# Reading a series of minibinder variants against a bacterial SUI1 domain-containing protein

The target was a SUI1 domain-containing protein from Bacteria.

Target sequence: MPKGGWREFSSSESLQRPEPTTAGTPRSQQIVRVQPTRGGKGGKTVTVIRGLQLDNAEIKALLKKLKSRIGSGGTVKEGEIELQGDQVDLALELLTQEGFRPKRSGG

Starting binder sequence: NELLEILSSKSRRELERIARNAIRNMVEYVEQEEGRPIDFDAFSREERFELFLYYWQSGDPDDEDLFSREEIREFFDVLLDAVQ

The predicted pose of the binder on its target:
Amino acid sequence: MPKGGWREFSSSESLQRPEPTTAGTPRSQQIVRVQPTRGGKGGKTVTVIRGLQLDNAEIKALLKKLKSRIGSGGTVKEGEIELQGDQVDLALELLTQEGFRPKRSGG
Amino acid sequence: NELLEILSSKSRRELERIARNAIRNMVEYVEQEEGRPIDFDAFSREERFELFLYYWQSGDPDDEDLFSREEIREFFDVLLDAVQ
Repeated sequence: MPKGGWREFSSSESLQRPEPTTAGTPRSQQIVRVQPTRGGKGGKTVTVIRGLQLDNAEIKALLKKLKSRIGSGGTVKEGEIELQGDQVDLALELLTQEGFRPKRSGG
Repeated sequence: NELLEILSSKSRRELERIARNAIRNMVEYVEQEEGRPIDFDAFSREERFELFLYYWQSGDPDDEDLFSREEIREFFDVLLDAVQ
């Protein structure tokens, strides 16, 4: 009798119910928030994108698209994207095009 | 270079808008950091690239570099050409 096989069948039933904070969560189910903040250098506004559940390669690809389509400086810090300036409206639009359902935060 | 692929899909007008916005934002960012105006046109091409790299990475060179220096240079060269 194969041992340990029963562990595998339970994972095949967990398609979309629990939302673990691991890569592989469908983009439309990630709780993505877009927030303007004045945490930028010199008190300038930055736009923070939080709640991304992407692996490193995916977040880099997303950042590339955002920066190149907006023309904004930006970086990733601890799994969050920061864009220079108030880019909330553009970020919401572009993230939606990328399959997310982002929401404005800080209201 | 994924950055170049994104730019190649843009119309000339869109590319010019992206380029002008990027350069304006870069100059503003650097002026804020330096506390004084800068004369971007007085810089050499290499100096302009170094300013852009600083801005593009949000002035924090210790952040993980998401793009190679060469990728960013090729991208910036396209933007510069678009505004000339």

Nothing here was measured: both the structures and the outcomes were computational predictions.

## Step 1: I6V

Against the target, the I6V form was predicted to perform better than the starting design. Binder Ile6, in helix 1, rested against target Ser68, and Val6 kept that contact with one carbon fewer. The smaller branched side chain may have fitted more comfortably against the target helix, although the contacts showed no clear cause. This variant became the current lead.

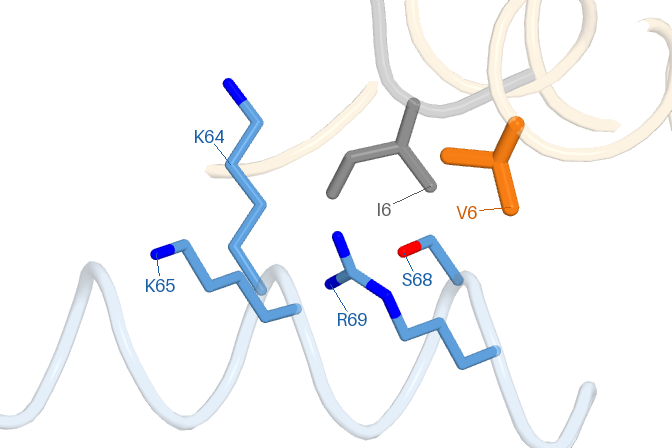
I6V near target Ser68 and Arg69, with the old side chain in gray, the new one in orange and target residues in blue. Only one of the repeated predictions is pictured each time, with dashes for its possible hydrogen bonds; some don't hold up in repeat predictions, and the text doesn't count them.

## Step 2: A22V+F67W

Given A22V+F67W, the binder was expected to bind worse than the current lead. In helix 2, Val22 sat against target Gly71 as alanine had, while the loop residue Trp67 reached target Lys67 as well as Lys64. Elsewhere, binder Arg17 lost its salt bridge to target Glu93, and binder Asn21 its hydrogen bond to target Gln87. Extra bulk at either site may have nudged helix 2, and neither mutation was kept.

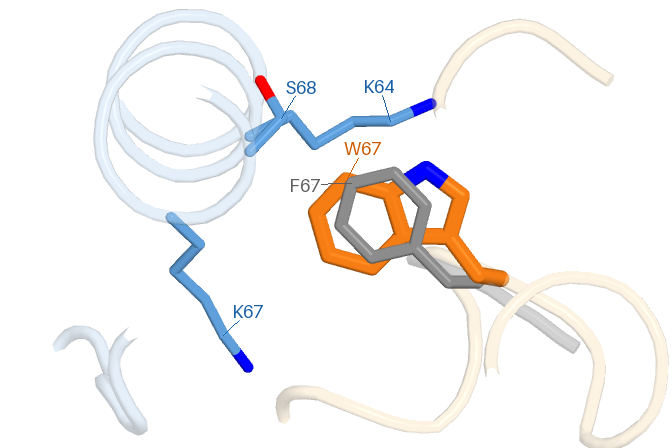
F67W beside target Lys64, Lys67 and Ser68.

## Step 3: I18E+W56T

The prediction for I18E+W56T placed it far below the current lead, with no reliable binding arrangement. Binder Ile18 in helix 2 had grazed target Arg69 and Ile70. Trp56 in helix 3 had lain against target Lys67 and Gly71, with a backbone hydrogen bond to the lysine. Putting a charge at a hydrophobic position and removing a large ring were both plausible causes. The pair was dropped.

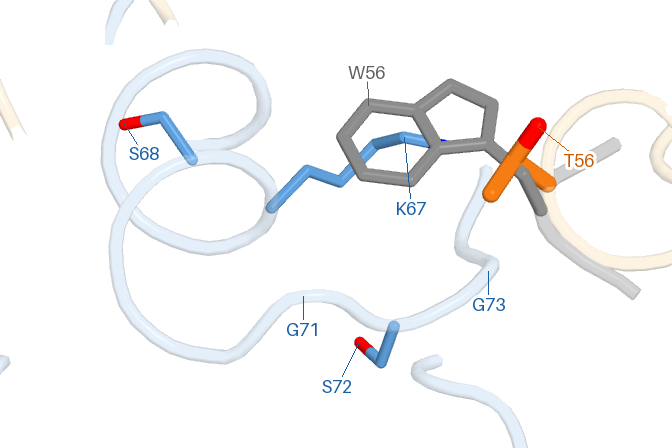
W56T laid onto the earlier design's pose, near target Lys67, Gly71 and Ser72.

## Step 4: F52I

The F52I variant performed far worse than the current lead in the model and was discarded. Binder Phe52, in helix 3, had only brushed target Gly71, and Ile52 made no consistent contact. Binder Asn21 switched its hydrogen bond from target Gln87 to the backbone of target Ile70, and binder Phe75 left Gly71. So large a penalty for so light a contact suggested that the ring supported neighbouring side chains within the binder.

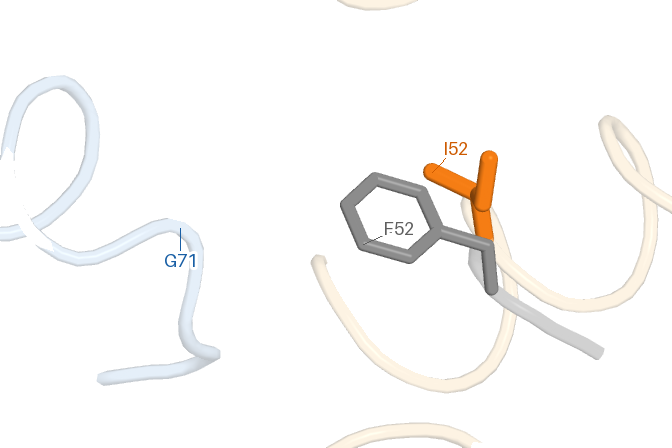
F52I next to target Gly71.

## Step 5: D60T+F67E

The D60T+F67E form was computed to fare worse than the current lead. Both mutations fell in the binder loop after helix 3. Asp60 had hydrogen-bonded to target Thr75, which Thr60 scarcely reached. Glu67 kept phenylalanine's contact with target Lys64 and added a salt bridge to target Lys67, but the helix 2 links to target Glu93 and Gln87 disappeared. The new charge pair apparently could not offset the losses, so the lead stood.

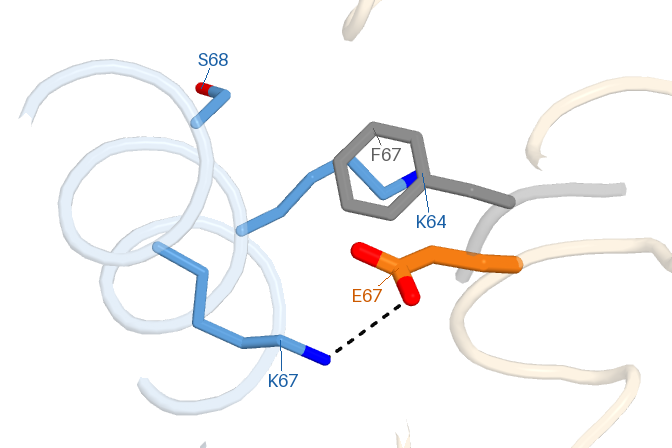
F67E alongside target Lys64, Lys67 and Ser68.

## Step 6: F52V+F67W

With F52V+F67W, the binder was predicted to bind less well than the current lead, and neither mutation was retained. Val52 lost the light touch on target Gly71, Trp67 again spanned target Lys64 and Lys67, and binder Arg17 let go of target Glu93. This was consistent with a need for the ring at position 52, though the contacts did not explain why the pair cost less than F52I alone.

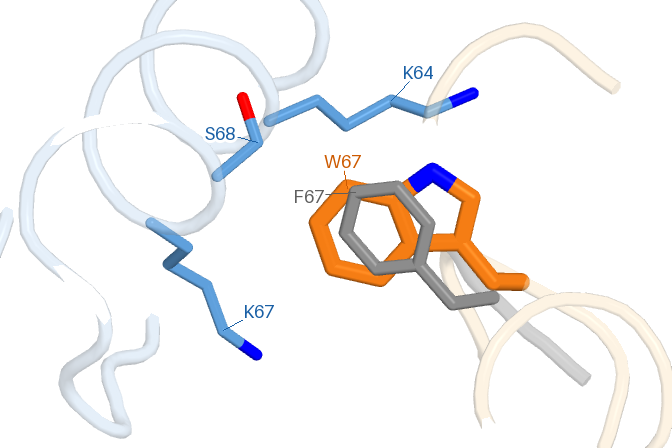
F67W with target Lys64, Lys67 and Ser68.

## Step 7: W56L+F75M

Modelling placed W56L+F75M above the current lead. Leu56 preserved the backbone hydrogen bond to target Lys67, while its packing moved from target Lys67 and Gly71 to Gly71 and Ser72. In helix 4, Met75 met target Ser68, whereas Phe75 had met Gly71.

Binder Ile18 now reached target Leu90, Phe52 settled onto target Gly71, and Asn25 hydrogen-bonded to the backbone of target Asp86. In exchange, binder Glu2 and Val6 lost their contacts with target Lys64 and Ser68, respectively. Slimmer side chains may have let helices 2 and 3 seat more closely, but the credit could not be divided. Both mutations were carried forward with I6V.

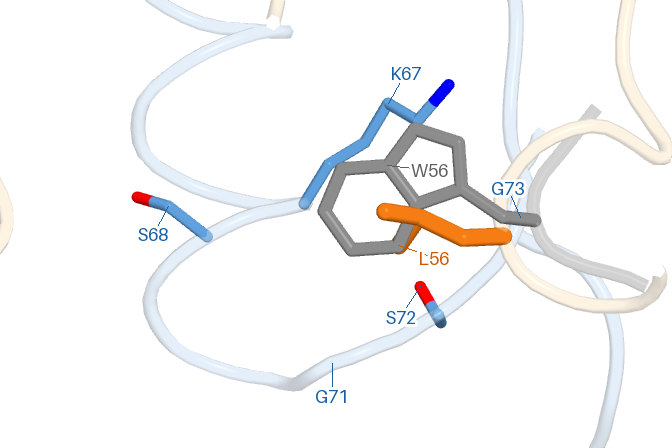
W56L among target Lys67, Gly71 and Ser72.

## Step 8: Y29Q+L79V

Against the target, the Y29Q+L79V variant was predicted to perform far worse than the current lead, and it could not be positioned with confidence. Binder Tyr29 in helix 2 had leaned on target Lys44 and Gln84, while Leu79 in helix 4 had skimmed target Gly71. Glutamine may have been a poor substitute for the flat ring, or valine may have loosened the binder's own packing. Both were set aside.

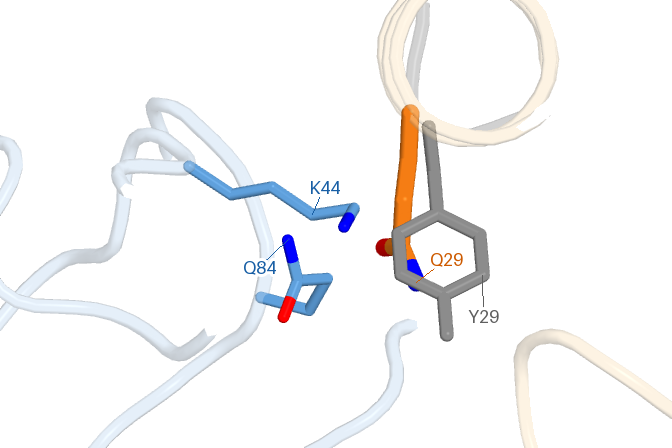
Y29Q superimposed on the earlier design's pose, with target Lys44 and Gln84.

## Step 9: F52D

The F52D form did far worse than the current lead in the prediction and was rejected. Binder Phe52 had by now been resting on target Gly71, and with aspartate no dependable complex emerged. A short, charged side chain was probably costly to shield from water there. As with isoleucine and valine, the aromatic surface was also gone.

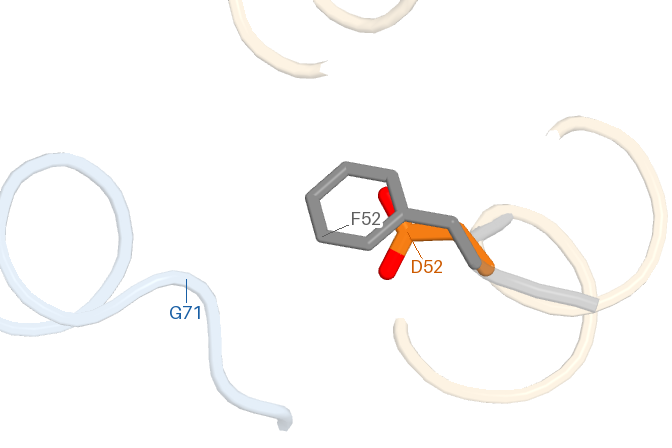
F52D laid onto the earlier design's pose, beside target Gly71.

## Step 10: M75Y

Given M75Y, the binder was expected to bind more weakly than the current lead. Tyr75 kept methionine's contact with target Ser68, hydrogen-bonded to its backbone and also reached target Gly71. The helix 1 contacts lost in step 7 returned, but binder Ile18, Phe52 and Leu66 came away from target Leu90, Gly71 and Leu63, respectively. A ring here seemed to gain local contacts at the expense of packing elsewhere, and Met75 stayed.

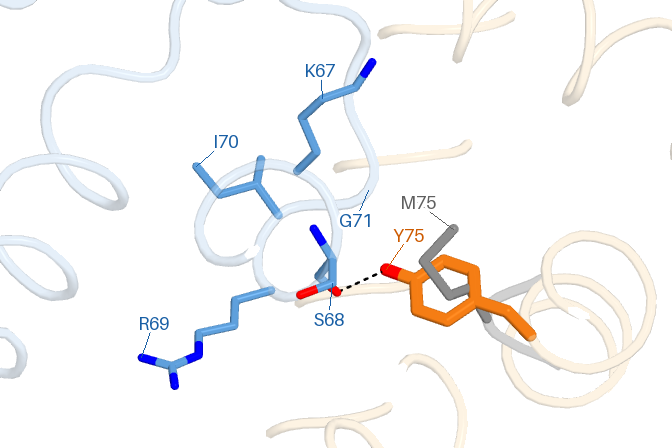
M75Y near target Ser68, Ile70 and Gly71.

## Step 11: Q32V+L66V

The computed ranking put Q32V+L66V far below the current lead. In helix 2, Val32 still touched target Lys44. The binder's loop residue Leu66 had packed against target Leu63 and Lys64, with a backbone hydrogen bond to the latter, and Val66 retained only the Lys64 packing. A new hydrogen bond from binder Glu28 to target Thr45 did not rescue the pair, which was dropped. Weaker loop anchoring or valine's poor fit in helices could have been responsible.

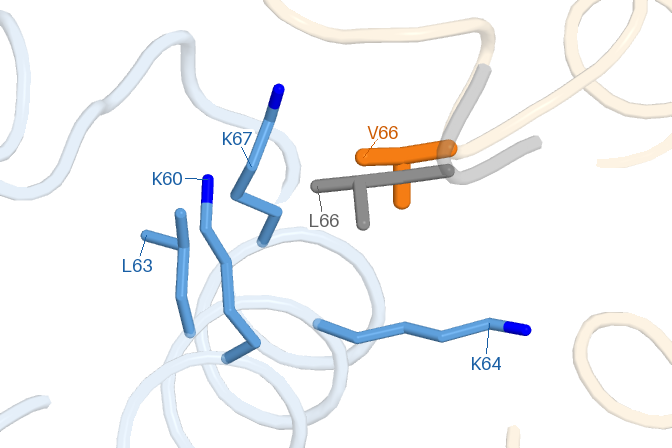
L66V facing target Leu63, Lys64 and Lys67.

## Step 12: Y55Q+D63Q

In the model, the Y55Q+D63Q variant performed far worse than the current lead. Binder Tyr55 in helix 3 had packed against target Ser72 and Gln84 and hydrogen-bonded to target Gln87 and the Gln84 backbone. Gln55 offered just a hydrogen bond to Gln84. In the loop, Gln63 lost aspartate's bond to target Thr75 and hardly reached target Val76. The binder shifted, with helix 2 leaving target Leu90 and finding new polar partners. Either original residue may have held it in register, and both were retained.

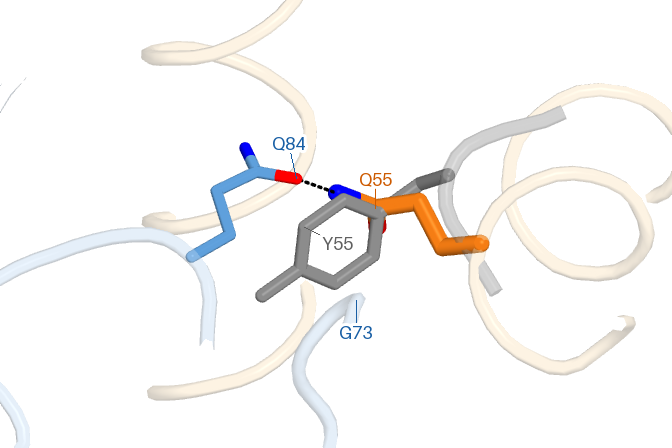
Y55Q by target Gly73 and Gln84, with the old binder laid onto the new pose.

## Step 13: N25V

The N25V form was predicted to fare far worse than the current lead and was not kept. Binder Asn25, in helix 2, had rested on target Gly85 and hydrogen-bonded to the backbone of target Asp86. Valine touched target Gln84 and Gly85, but its side chain could not make that bond. Binder Tyr55 also traded its bond to the Gln84 backbone for bonds to target Ser72 and Gly73. This exposed stretch of target backbone apparently favored a polar partner.

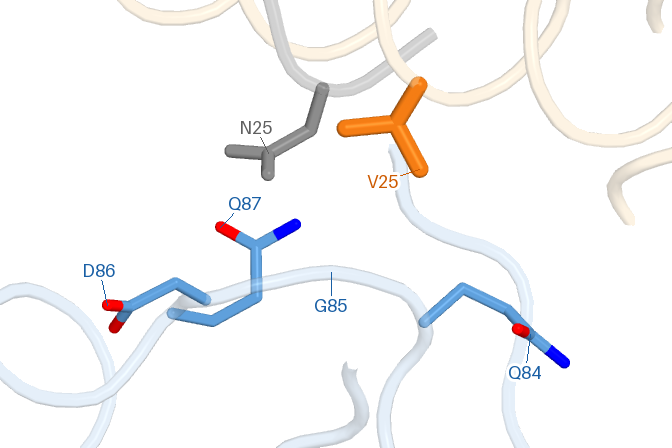
N25V against target Gln84, Gly85, Asp86 and Gln87.

## Step 14: R17K+Q32T

With R17K+Q32T, both in helix 2, predicted binding was worse than for the current lead. Lys17 conserved arginine's charge but lost the salt bridge to target Glu93, while Thr32 stayed against target Lys44. Binder Ile18 also slipped off target Leu90. Arginine's reach and broad charged tip may have mattered, although a cost from threonine could not be excluded. The lead was unchanged.

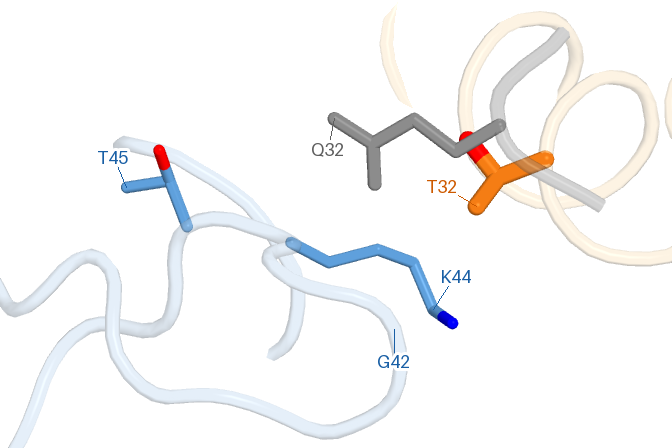
Q32T near target Gly42, Lys44 and Thr45.

## Step 15: Q32G

The prediction placed Q32G about level with the current lead. Binder Gln32 had lain against target Lys44, and glycine made only glancing contact. Removing the whole side chain had little effect, suggesting that this contact contributed little. The lead kept Gln32.

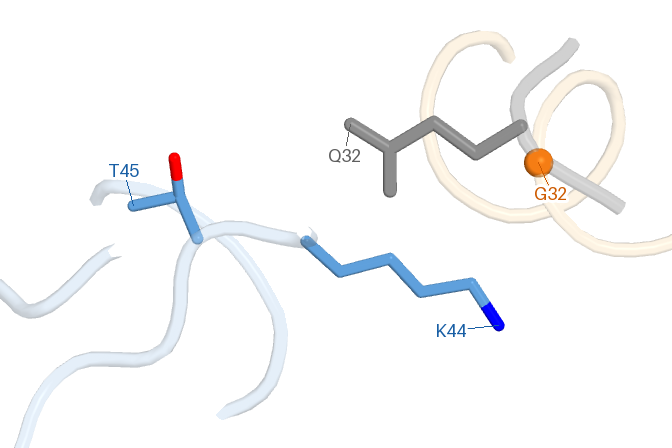
Q32G beside target Lys44 and Thr45.

## Step 16: E33Q+Y55W

The E33Q+Y55W variant was computed to perform far worse than the current lead, without a trustworthy placement on the target. Binder Glu33 in helix 2 had formed a salt bridge with target Lys44, which neutral glutamine could not reproduce. Trp55 was bulkier than tyrosine and lacked its hydroxyl, so it may have suited the site by target Gln84 and Gln87 poorly. Neither mutation went forward.

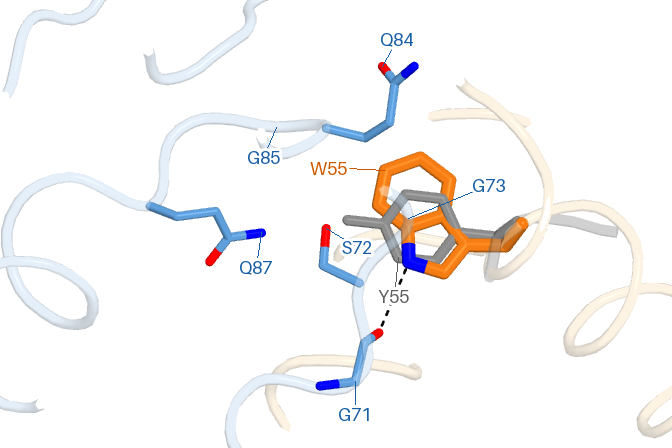
Y55W among target Ser72, Gln84 and Gln87.

## Step 17: Y55S+F67E

Given Y55S+F67E, the binder was expected to bind far worse than the current lead, and no convincing bound structure resulted. Ser55 was probably too short to span target Ser72, Gln84 and Gln87 as tyrosine had. F67E removed a ring that had covered target Lys64, Lys67 and Ser68. The two effects could not be separated, and the pair was discarded.

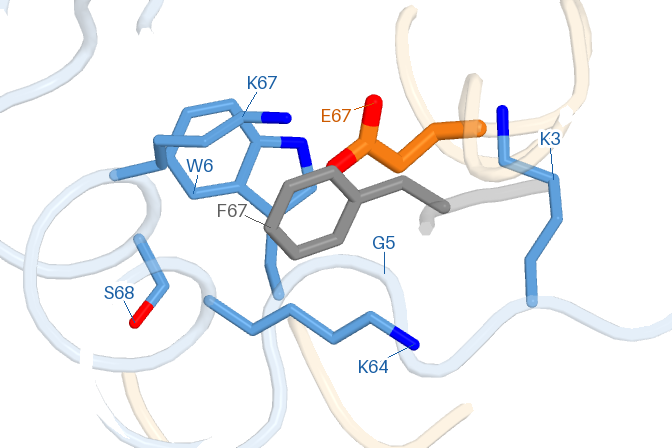
F67E with target Lys3, Trp6, Lys64, Lys67 and Ser68.

## Step 18: L3S+L66E

Modelling ranked L3S+L66E above the current lead. In helix 1, Ser3 replaced leucine's packing against target Ser68 with a hydrogen bond. In the loop, Glu66 gave up the contacts with target Leu63 and Lys64 for a salt bridge to target Lys67. Unlike Val66, it offered something new in return, and polar partners plausibly suited this lysine-rich helix. Both mutations were kept, though neither was tested alone.

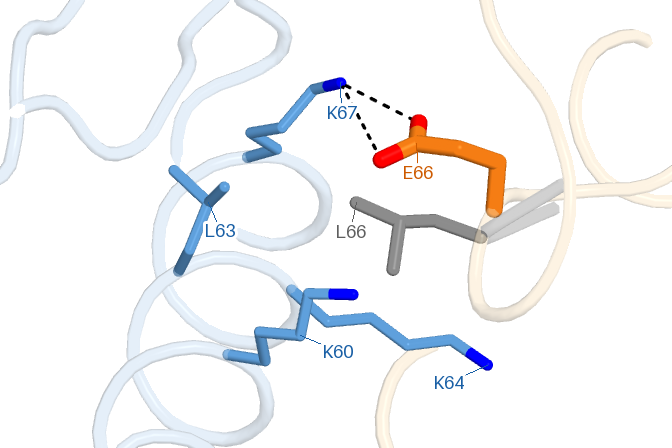
L66E facing target Lys60, Leu63, Lys64 and Lys67.

## What the predictions favor for this target

The best design carried L3S+I6V+W56L+L66E+F75M and ranked far above the start, with a confidently predicted interface.

Final binder sequence: NESLEVLSSKSRRELERIARNAIRNMVEYVEQEEGRPIDFDAFSREERFELFLYYLQSGDPDDEDEFSREEIREMFDVLLDAVQ

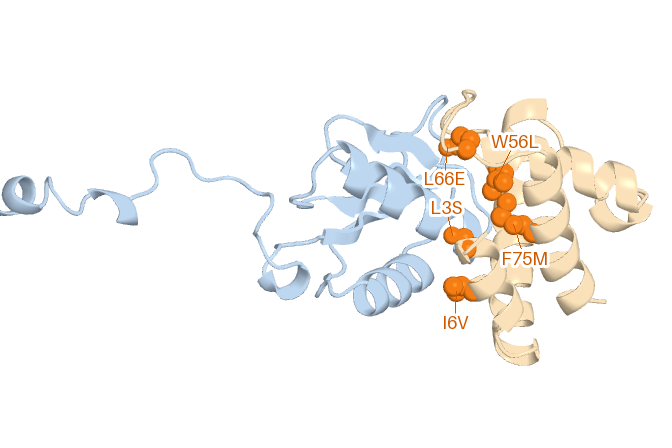
The final complex, with the target in pale blue, the binder in pale orange and side chains that differ from the start as orange spheres.

Around the target's Gly71–Gly73 loop, the predictions favored an aromatic at binder position 52, together with the slimmer hydrophobics Leu56 and Met75. Along target Gln84–Gln87, they favored hydrogen-bonding partners: binder Asn21, Asn25 and Tyr55. Single mutations supported Phe52, Asn25 and Met75. Every variant lacking Tyr55 fared far worse, but each carried a second mutation.

Further out, the favored design paired binder Arg17, Glu33 and Glu66 with target Glu93, Lys44 and Lys67, respectively. Binder Ile18, Tyr29 and Phe67 supplied packing, although the evidence for these residues and the charge pairs came from combined mutations. Helix 1 did well with the smaller Ser3 and Val6, and the side chain at position 32 appeared dispensable.

The predictions argued against aliphatic or charged replacements for binder Phe52, valine at 25 and tyrosine at 75, and for caution in changing Tyr55. They also disfavored several variants that gained a local contact while helix 2 lost its hold on target Gln87, Leu90 or Glu93.